Target, a DUF7587 domain-containing protein from Sordariaceae (possibly a single domain of it): MEPLVAPIIFNFVVPCWELPRYLYFVEHARSQTCRNNQGDFEAADLFTPLRGPMHLHQRISEHVNWAYRGPTSFISTFADDSHAMNWARQRQGPVTIHRIDTCELDDRYCWVFYASDFTQHCFESEFLFLHTIPGHAIVSTWTLGRSIRSGQRAWRPQGYY

Starting design, a 63-residue minibinder: MRYTKEELLRDAERLVEEYRRAKREGDERRAARARAKAVMVLFLAYKRGAGEEVYREYMRRLA

This is the structural model for those sequences.
């Protein structure tokens, strides 16, 4: 099978120069993402091809759907840091927020979609990375930890000692 | 977009070789990453006039 999948879905990619300067990725215990040995974050599904605009819509709708538990090809980020931090406080367990500088993205390899172009059932500030967030674009990191016994939580810059 | 068709095809060639190397090593996730990047770059080259036969040849090598 040799579909020209990318021509149609390219029309939906947000050009890197039109992205908000900063995007925030919230990493938590139930995140489906993993970090590879180069420091990039990877979506759970790197293998399923996107076959056209209807398939793209379906996959994005699955990704933002609370009831859907399968792997998806996208990684959610948010343009609003206050929203990202508030949402992060609602997650159980340790939470890390990563600030992505979109000026560091290479538009050859980083395809980002605006979730509101596809569904109303997403956050207004939500942007979706296809497959990966490159580690070299992550410019700041904060961790919200909690002592199970004390219950206190605080944001700490990563590498703070 | 600032990359020429020729630059994009050179990048695609590099990514196809990375894909093949990862496949030989049994590193399925590294192979998948290289394949995804190659497809993205090939599409950009196609938009710059690389032609369907070139696109299909690379896609066969990524199979």
């Amino acid at each position: 099978m040799e579909p020209l999948v990318a021509p149609i879905i390219f029309n939906f990619v947000v050009p890197c120069w039109e992205l908000p300067r900063y995007l925030y990725f919230v990493e938590h215990a139930r995140s489906q993402t993993c970090r590879n040995n180069q420091g990039d974050f990877e979506a759970a599904d790197l293998f399923t091809p996107l076959r056209g605009p209807m398939h793209l819509h379906q996959r994005i709708s699955e990704h933002v759907n609370w009831a859907y538990r399968g792997p998806t090809s996208f990684i959610s980020t948010f343009a609003d840091d206050s929203h990202a931090m508030n949402w992060a406080r609602q997650r159980q367990g340790p939470v890390t927020i990563h600030r992505i500088d979109t000026c560091e993205l290479d538009d050859r390899y980083c395809w980002v979609f605006y979730a509101s172009d596809f569904t109303q059932h997403c956050f207004e500030s939500e942007f979706l990375f296809l497959h990966t967030i490159p580690g070299h674009a992550i410019v700041s990191t904060w961790t919200l930890g909690r002592s199970i016994r004390s219950g206190q939580r605080a944001w700490r810059p990563q590498g703070y000692y | 977009m600032r990359y020429t068709k020729e630059e994009l095809l050179r990048d695609a060639e590099r990514l196809v070789e990375e894909y093949r190397r990862a496949k030989r090593e049994g590193d399925e996730r590294r192979a998948a990453r290289a394949r995804a990047k190659a497809v993205m770059v090939l599409f950009l080259a196609y938009k710059r006039g690389a032609g369907e036969e070139v696109y299909r040849e690379y896609m066969r090598r990524l199979a």

The site comprises the target's N-terminal stretch (M1 to N11), a patch including N36, E42, L46 and F47, the segment from D106 to W111, and L130 to T132. The binder's first helix initially meets target R108 and Y109, its second runs across the site, and its third touches target L4. All structures and effects on binding described here are computed, not measured in a laboratory. Each round changes one binder residue in the incumbent, the best design so far.

## Round 1: Y3F

Y3F is predicted to be neutral and is not kept. In the binder's N-terminal loop, either ring rests against target R108, so the hydroxyl appears dispensable. Binder Y55 also loses contact with target L4.

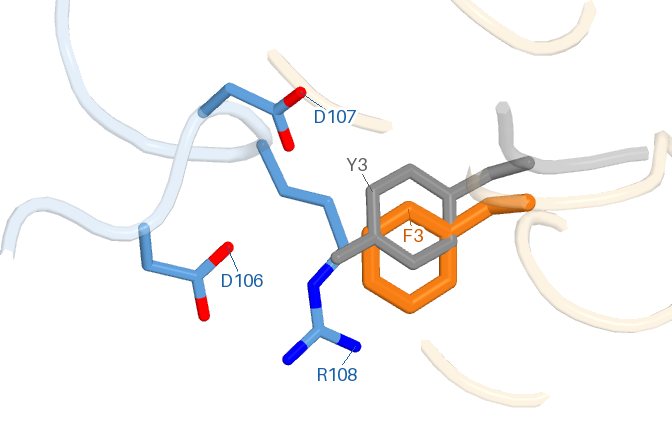
Y3F beside target D106, D107 and R108, with the old side chain gray, the new one orange and target residues blue. Throughout, dashed lines are the polar contacts of just the one model drawn; the discussion ignores those that don't recur across predictions.

## Round 2: Y55W

Y55W leaves predicted affinity about the same, and the incumbent stands. The third-helix tyrosine lies against target L4, whereas the larger tryptophan only grazes target P3.

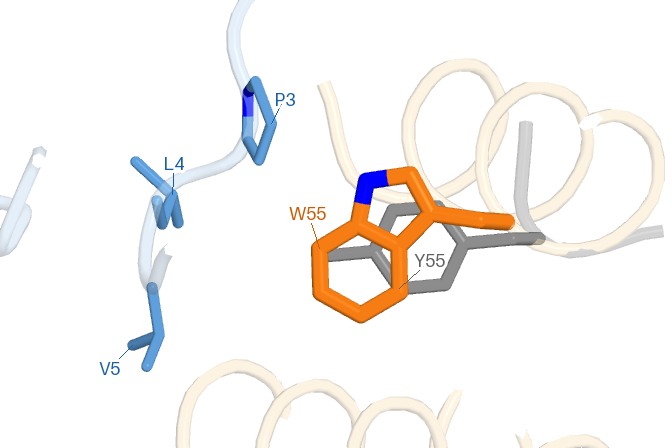
Y55W with target P3, L4 and V5.

## Round 3: A36T

With A36T, predicted affinity increases, and the variant becomes the incumbent. Alanine, in the second helix, scarcely reaches target H131, while threonine packs against it. The added methyl and hydroxyl groups probably fill a small gap beside the histidine ring.

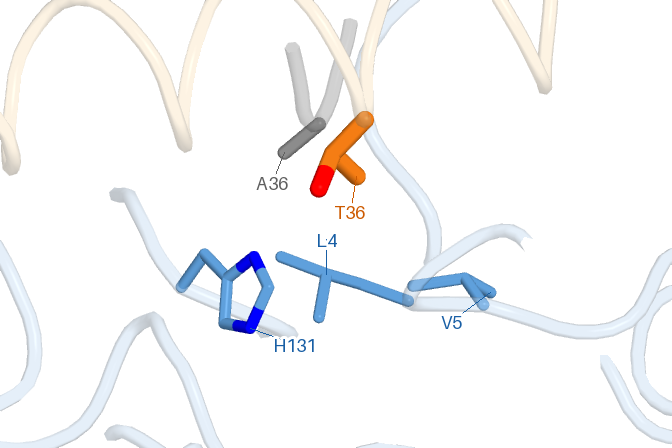
A36T with target L4, V5 and H131.

## Round 4: R33N

R33N ranks higher and is carried forward. The second-helix arginine forms a salt bridge with target E42; asparagine merely brushes target N36, E42 and T132, and binder A32 loses contact with target L46. These losses do not explain the gain, although a compact side chain may fit more easily next to binder R29, which also pairs with target E42.

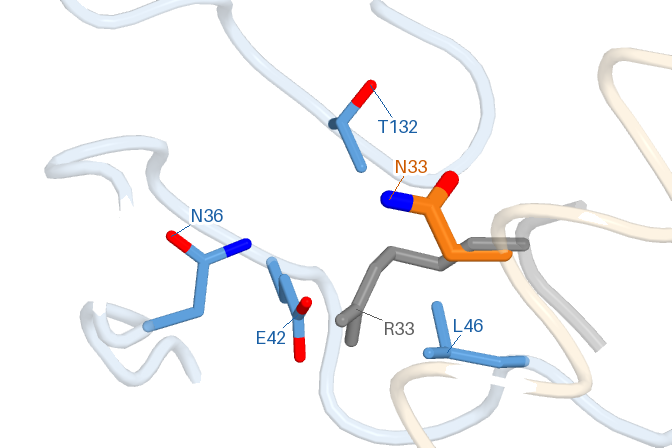
R33N with target N36, E42, L46 and T132.

## Round 5: Y3F

Y3F, now on the updated incumbent, is predicted to be neutral and is set aside. Phenylalanine keeps the contact with target R108 but cannot make the hydrogen bond that tyrosine now forms with target D106. Binder R35 gains a contact with target M1.

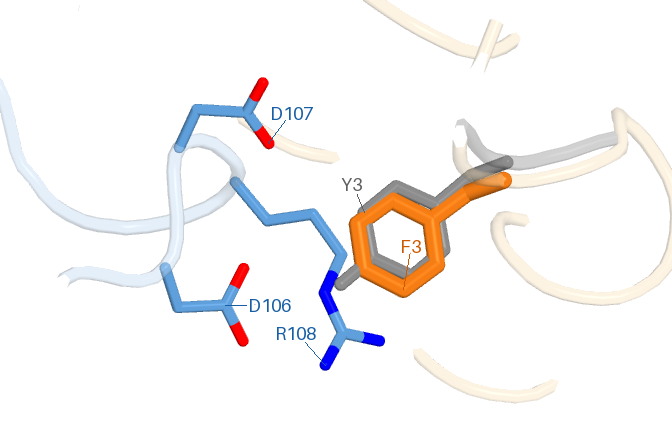
Y3F with target D106, D107 and R108.

## Round 6: M40E

Predicted affinity is much lower with M40E, so methionine stays. In the middle of the second helix, it packs against target W111. Glutamate touches target F10 and W111, while binder L44 loses target R108. The likely cost is placing a carboxylate among aromatic side chains, where it sheds water without gaining a charged partner.

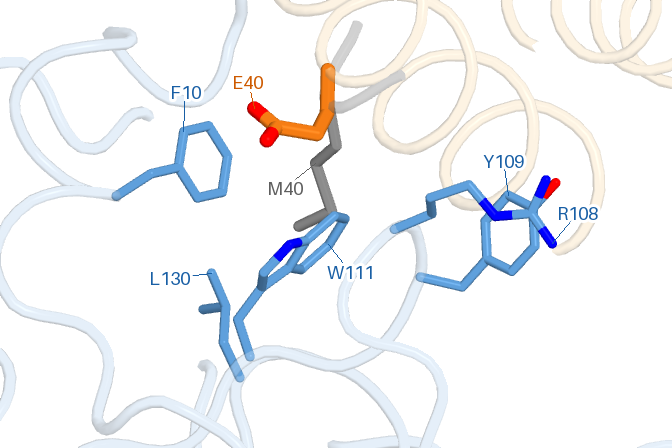
M40E with target F10, R108, Y109, W111 and L130.

## Round 7: Y3E

Y3E ranks level with the incumbent and is not adopted. Glutamate keeps the packing against target R108 and trades the hydrogen bond to target D106 for a salt bridge with that arginine. Ion pairs in a loop may be too exposed to add much.

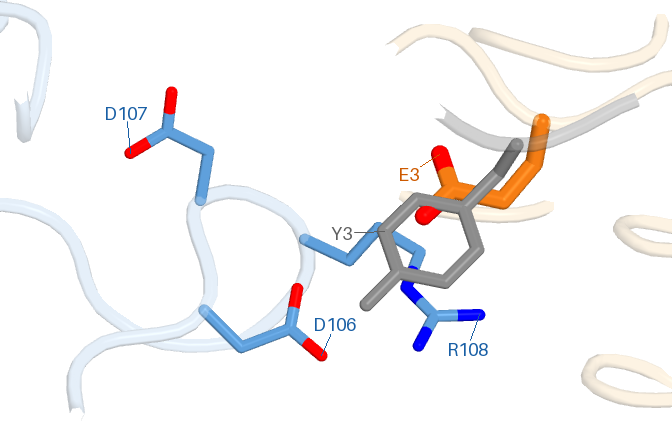
Y3E with target D106, D107 and R108.

## Round 8: L8M

L8M is predicted to be strongly deleterious and is discarded. The first-helix leucine lies against target R108, but the variant cannot be placed reliably on the target, so its contacts are unknown. Leucine's branched shape may support this contact, or the binder's own fold, better than flexible methionine.

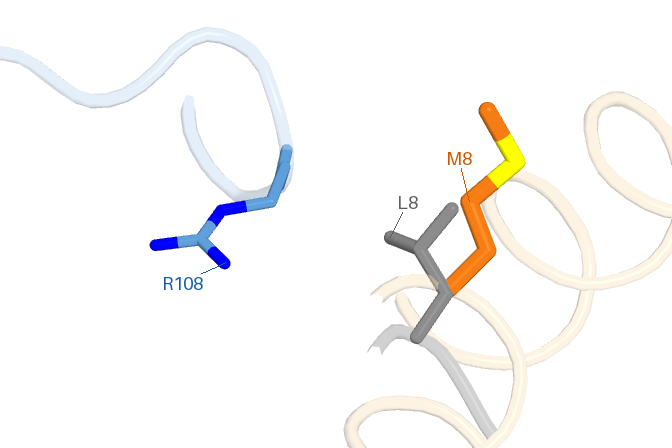
L8M with target R108.

## Round 9: D11L

With D11L, predicted affinity decreases sharply, and the incumbent is retained. The first-helix aspartate forms a salt bridge with target R108 and a hydrogen bond with target Y109. Leucine can make neither, which plausibly explains why the modelled binding position becomes uncertain.

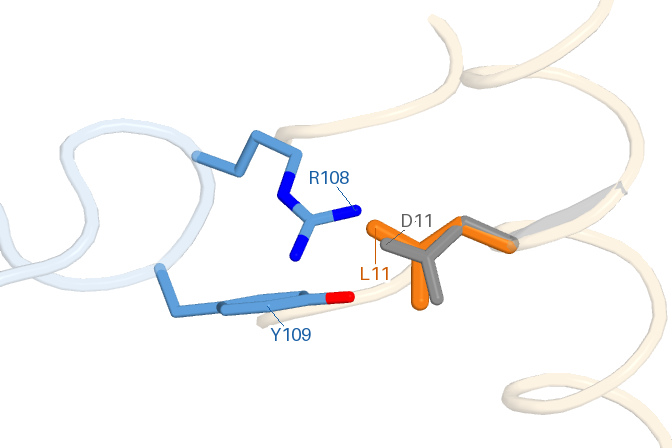
D11L superimposed on the incumbent's pose, with target R108 and Y109.

## Round 10: R29K

R29K ranks far lower and is dropped. Early in the second helix, arginine pairs with target E42, hydrogen-bonds to the backbone of target A43 and A44, and lies against target L46 and F47. The lysine variant yields no dependable arrangement of the complex. Charge is conserved, so the flat guanidinium group, able to donate hydrogen bonds in several directions, is probably what matters.

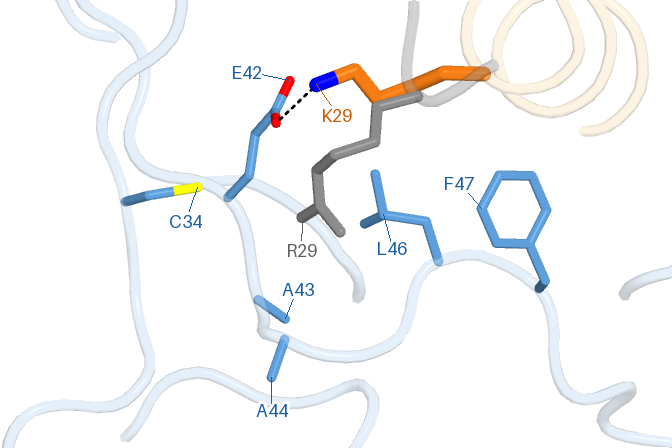
R29K with target C34, E42, A43, A44, L46 and F47.

## Round 11: R2L

R2L has little effect on predicted affinity and is not kept. Neither side chain at this N-terminal loop position makes a persistent contact with the target.

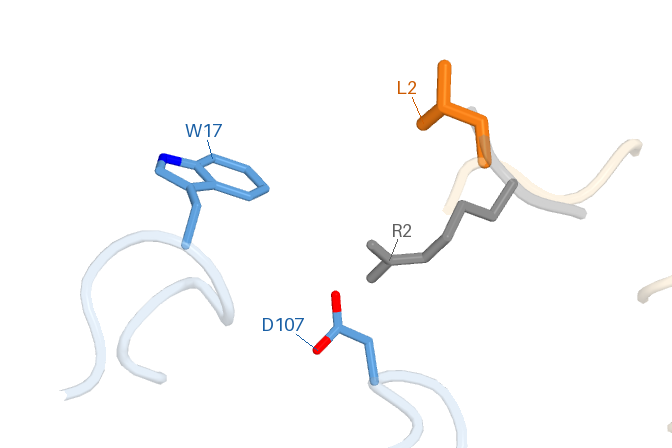
R2L with target W17 and D107.

## Round 12: A63W

A63W is predicted to be neutral, leaving the incumbent in place. The binder's C-terminal alanine touches target M1; tryptophan extends to target E2 and P3 as well, and binder R35 gains target L4. Extra contact between two chain ends may count for little because termini tend to be mobile.

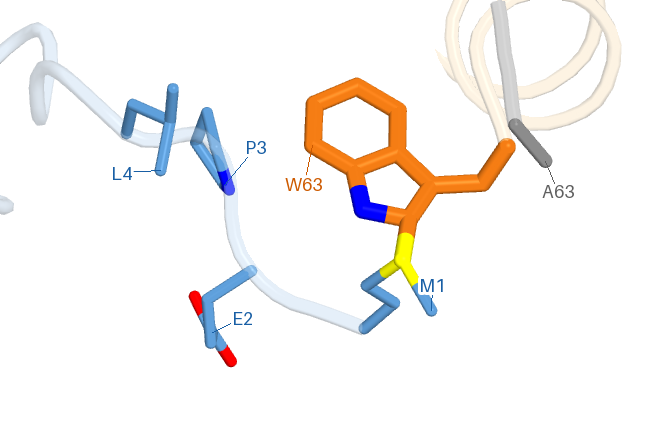
A63W with target M1, E2, P3 and L4.

## Round 13: V39I

Predicted affinity is essentially unchanged by V39I, and valine is retained. This second-helix position loses its contact with target P3, while binder A32 regains target L46 and binder T36 forms a hydrogen bond with target H131. The shifts may offset one another or simply be minor.

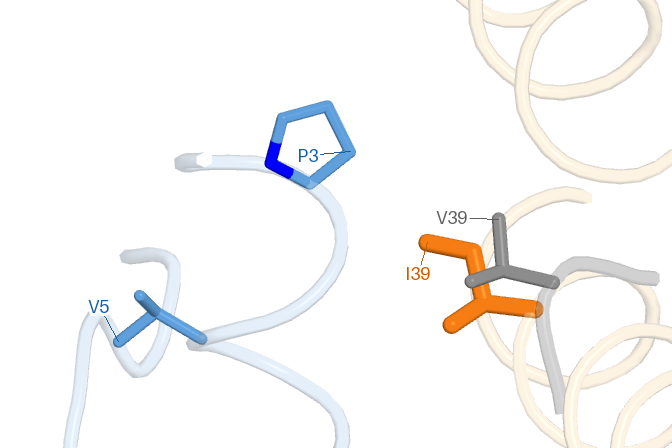
V39I with target P3 and V5.

## Round 14: L15I

L15I ranks about equal to the incumbent and is passed over. In the first helix, isoleucine packs against target Y109, which leucine only skims. Either aliphatic shape seems adequate here.

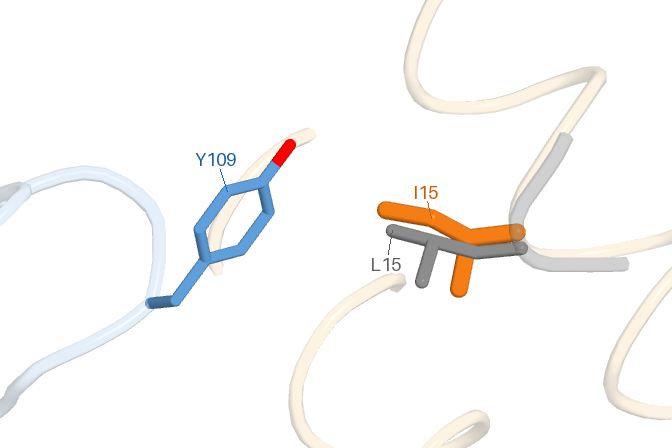
L15I with target Y109.

## Round 15: F43A

Predicted affinity is much higher with F43A, which becomes the incumbent. The second-helix phenylalanine lies against target P7 and F10; alanine instead contacts target A6, P7 and W111. Elsewhere, binder A32 regains target L46, binder T36 hydrogen-bonds to target H131 and binder M40 gains target C110, while binder V39 loses target P3.

Removing the ring may let the helix seat more closely. The same shifts at binder positions 32 and 36 accompany the neutral V39I, so they are unlikely to explain the gain alone.

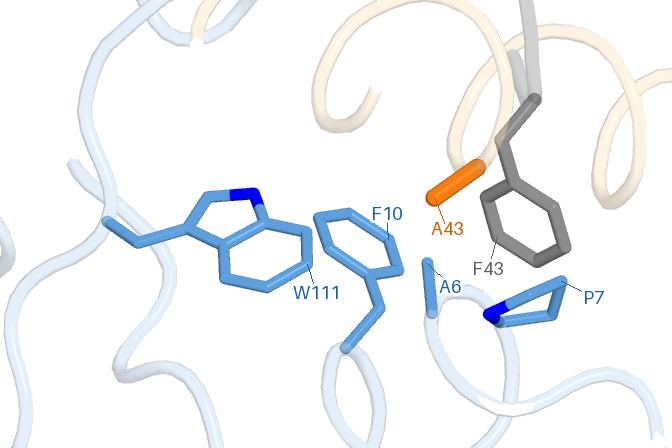
F43A with target A6, P7, F10 and W111.

## Round 16: R56E

R56E is predicted to be neutral and is not carried forward. The third-helix arginine touches target M1 and hydrogen-bonds to the backbone of target E2. Glutamate holds no lasting contact, suggesting that these interactions contribute little.

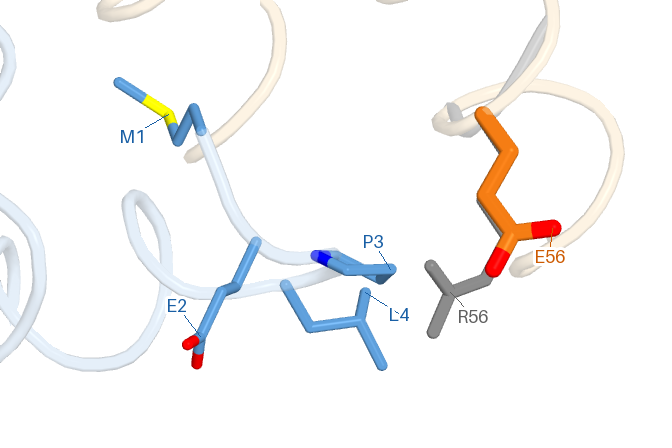
R56E with target M1, E2, P3 and L4.

## Round 17: R56Y

With R56Y, predicted affinity stays about level, and arginine remains. Tyrosine reaches further along the target, packing from M1 through L4 and hydrogen-bonding to the backbone of both E2 and L4. Together with R56E, this suggests that the position is tolerant whether contacts are added or removed.

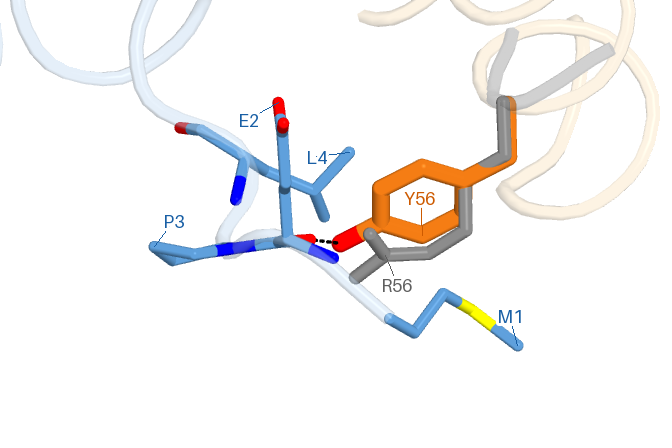
R56Y with target M1, E2, P3 and L4.

## Final design

The best design carries A36T, R33N and F43A: MRYTKEELLRDAERLVEEYRRAKREGDERRAANARTKAVMVLALAYKRGAGEEVYREYMRRLA

Its predicted affinity is much higher than that of the starting design, and its interface is modelled with confidence.

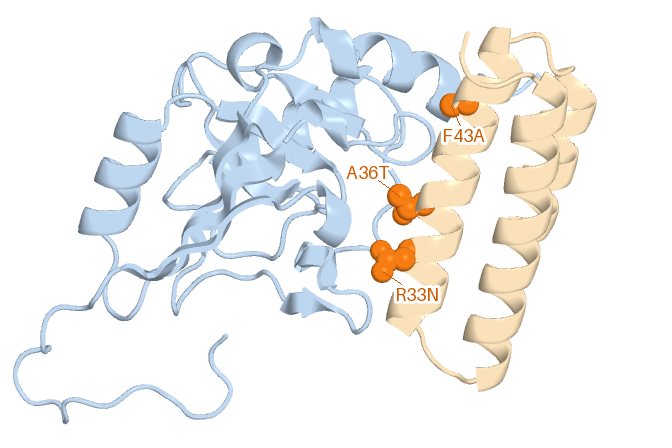
The whole final complex, with the target pale blue, the binder pale orange and side chains that differ from the start as orange spheres.

## What the target wants

The predictions favor polar anchors on either side of a closely fitted hydrophobic center. One anchor is arginine at binder position 29, engaging target E42 and the neighboring backbone. The other is aspartate at binder position 11, engaging target R108 and Y109, with leucine at binder position 8 also against that arginine.

Between them, the predictions favor methionine at binder position 40, against target Y109, C110, W111 and L130, and a small alanine at binder position 43, facing target A6, P7 and W111. Compact polar residues suit binder positions 33 and 36: in the final model, asparagine hydrogen-bonds to target E42 and threonine to target H131.

The predictions argue against a negative charge at binder position 40, a bulky ring at 43 and a hydrophobic replacement at 11. Even conservative swaps, lysine at 29 or methionine at 8, are expected to be costly. The changes tried at binder positions 2, 3, 15, 39, 55, 56 and 63 make little predicted difference, and added contact with the target's first few residues brings no predicted benefit by itself.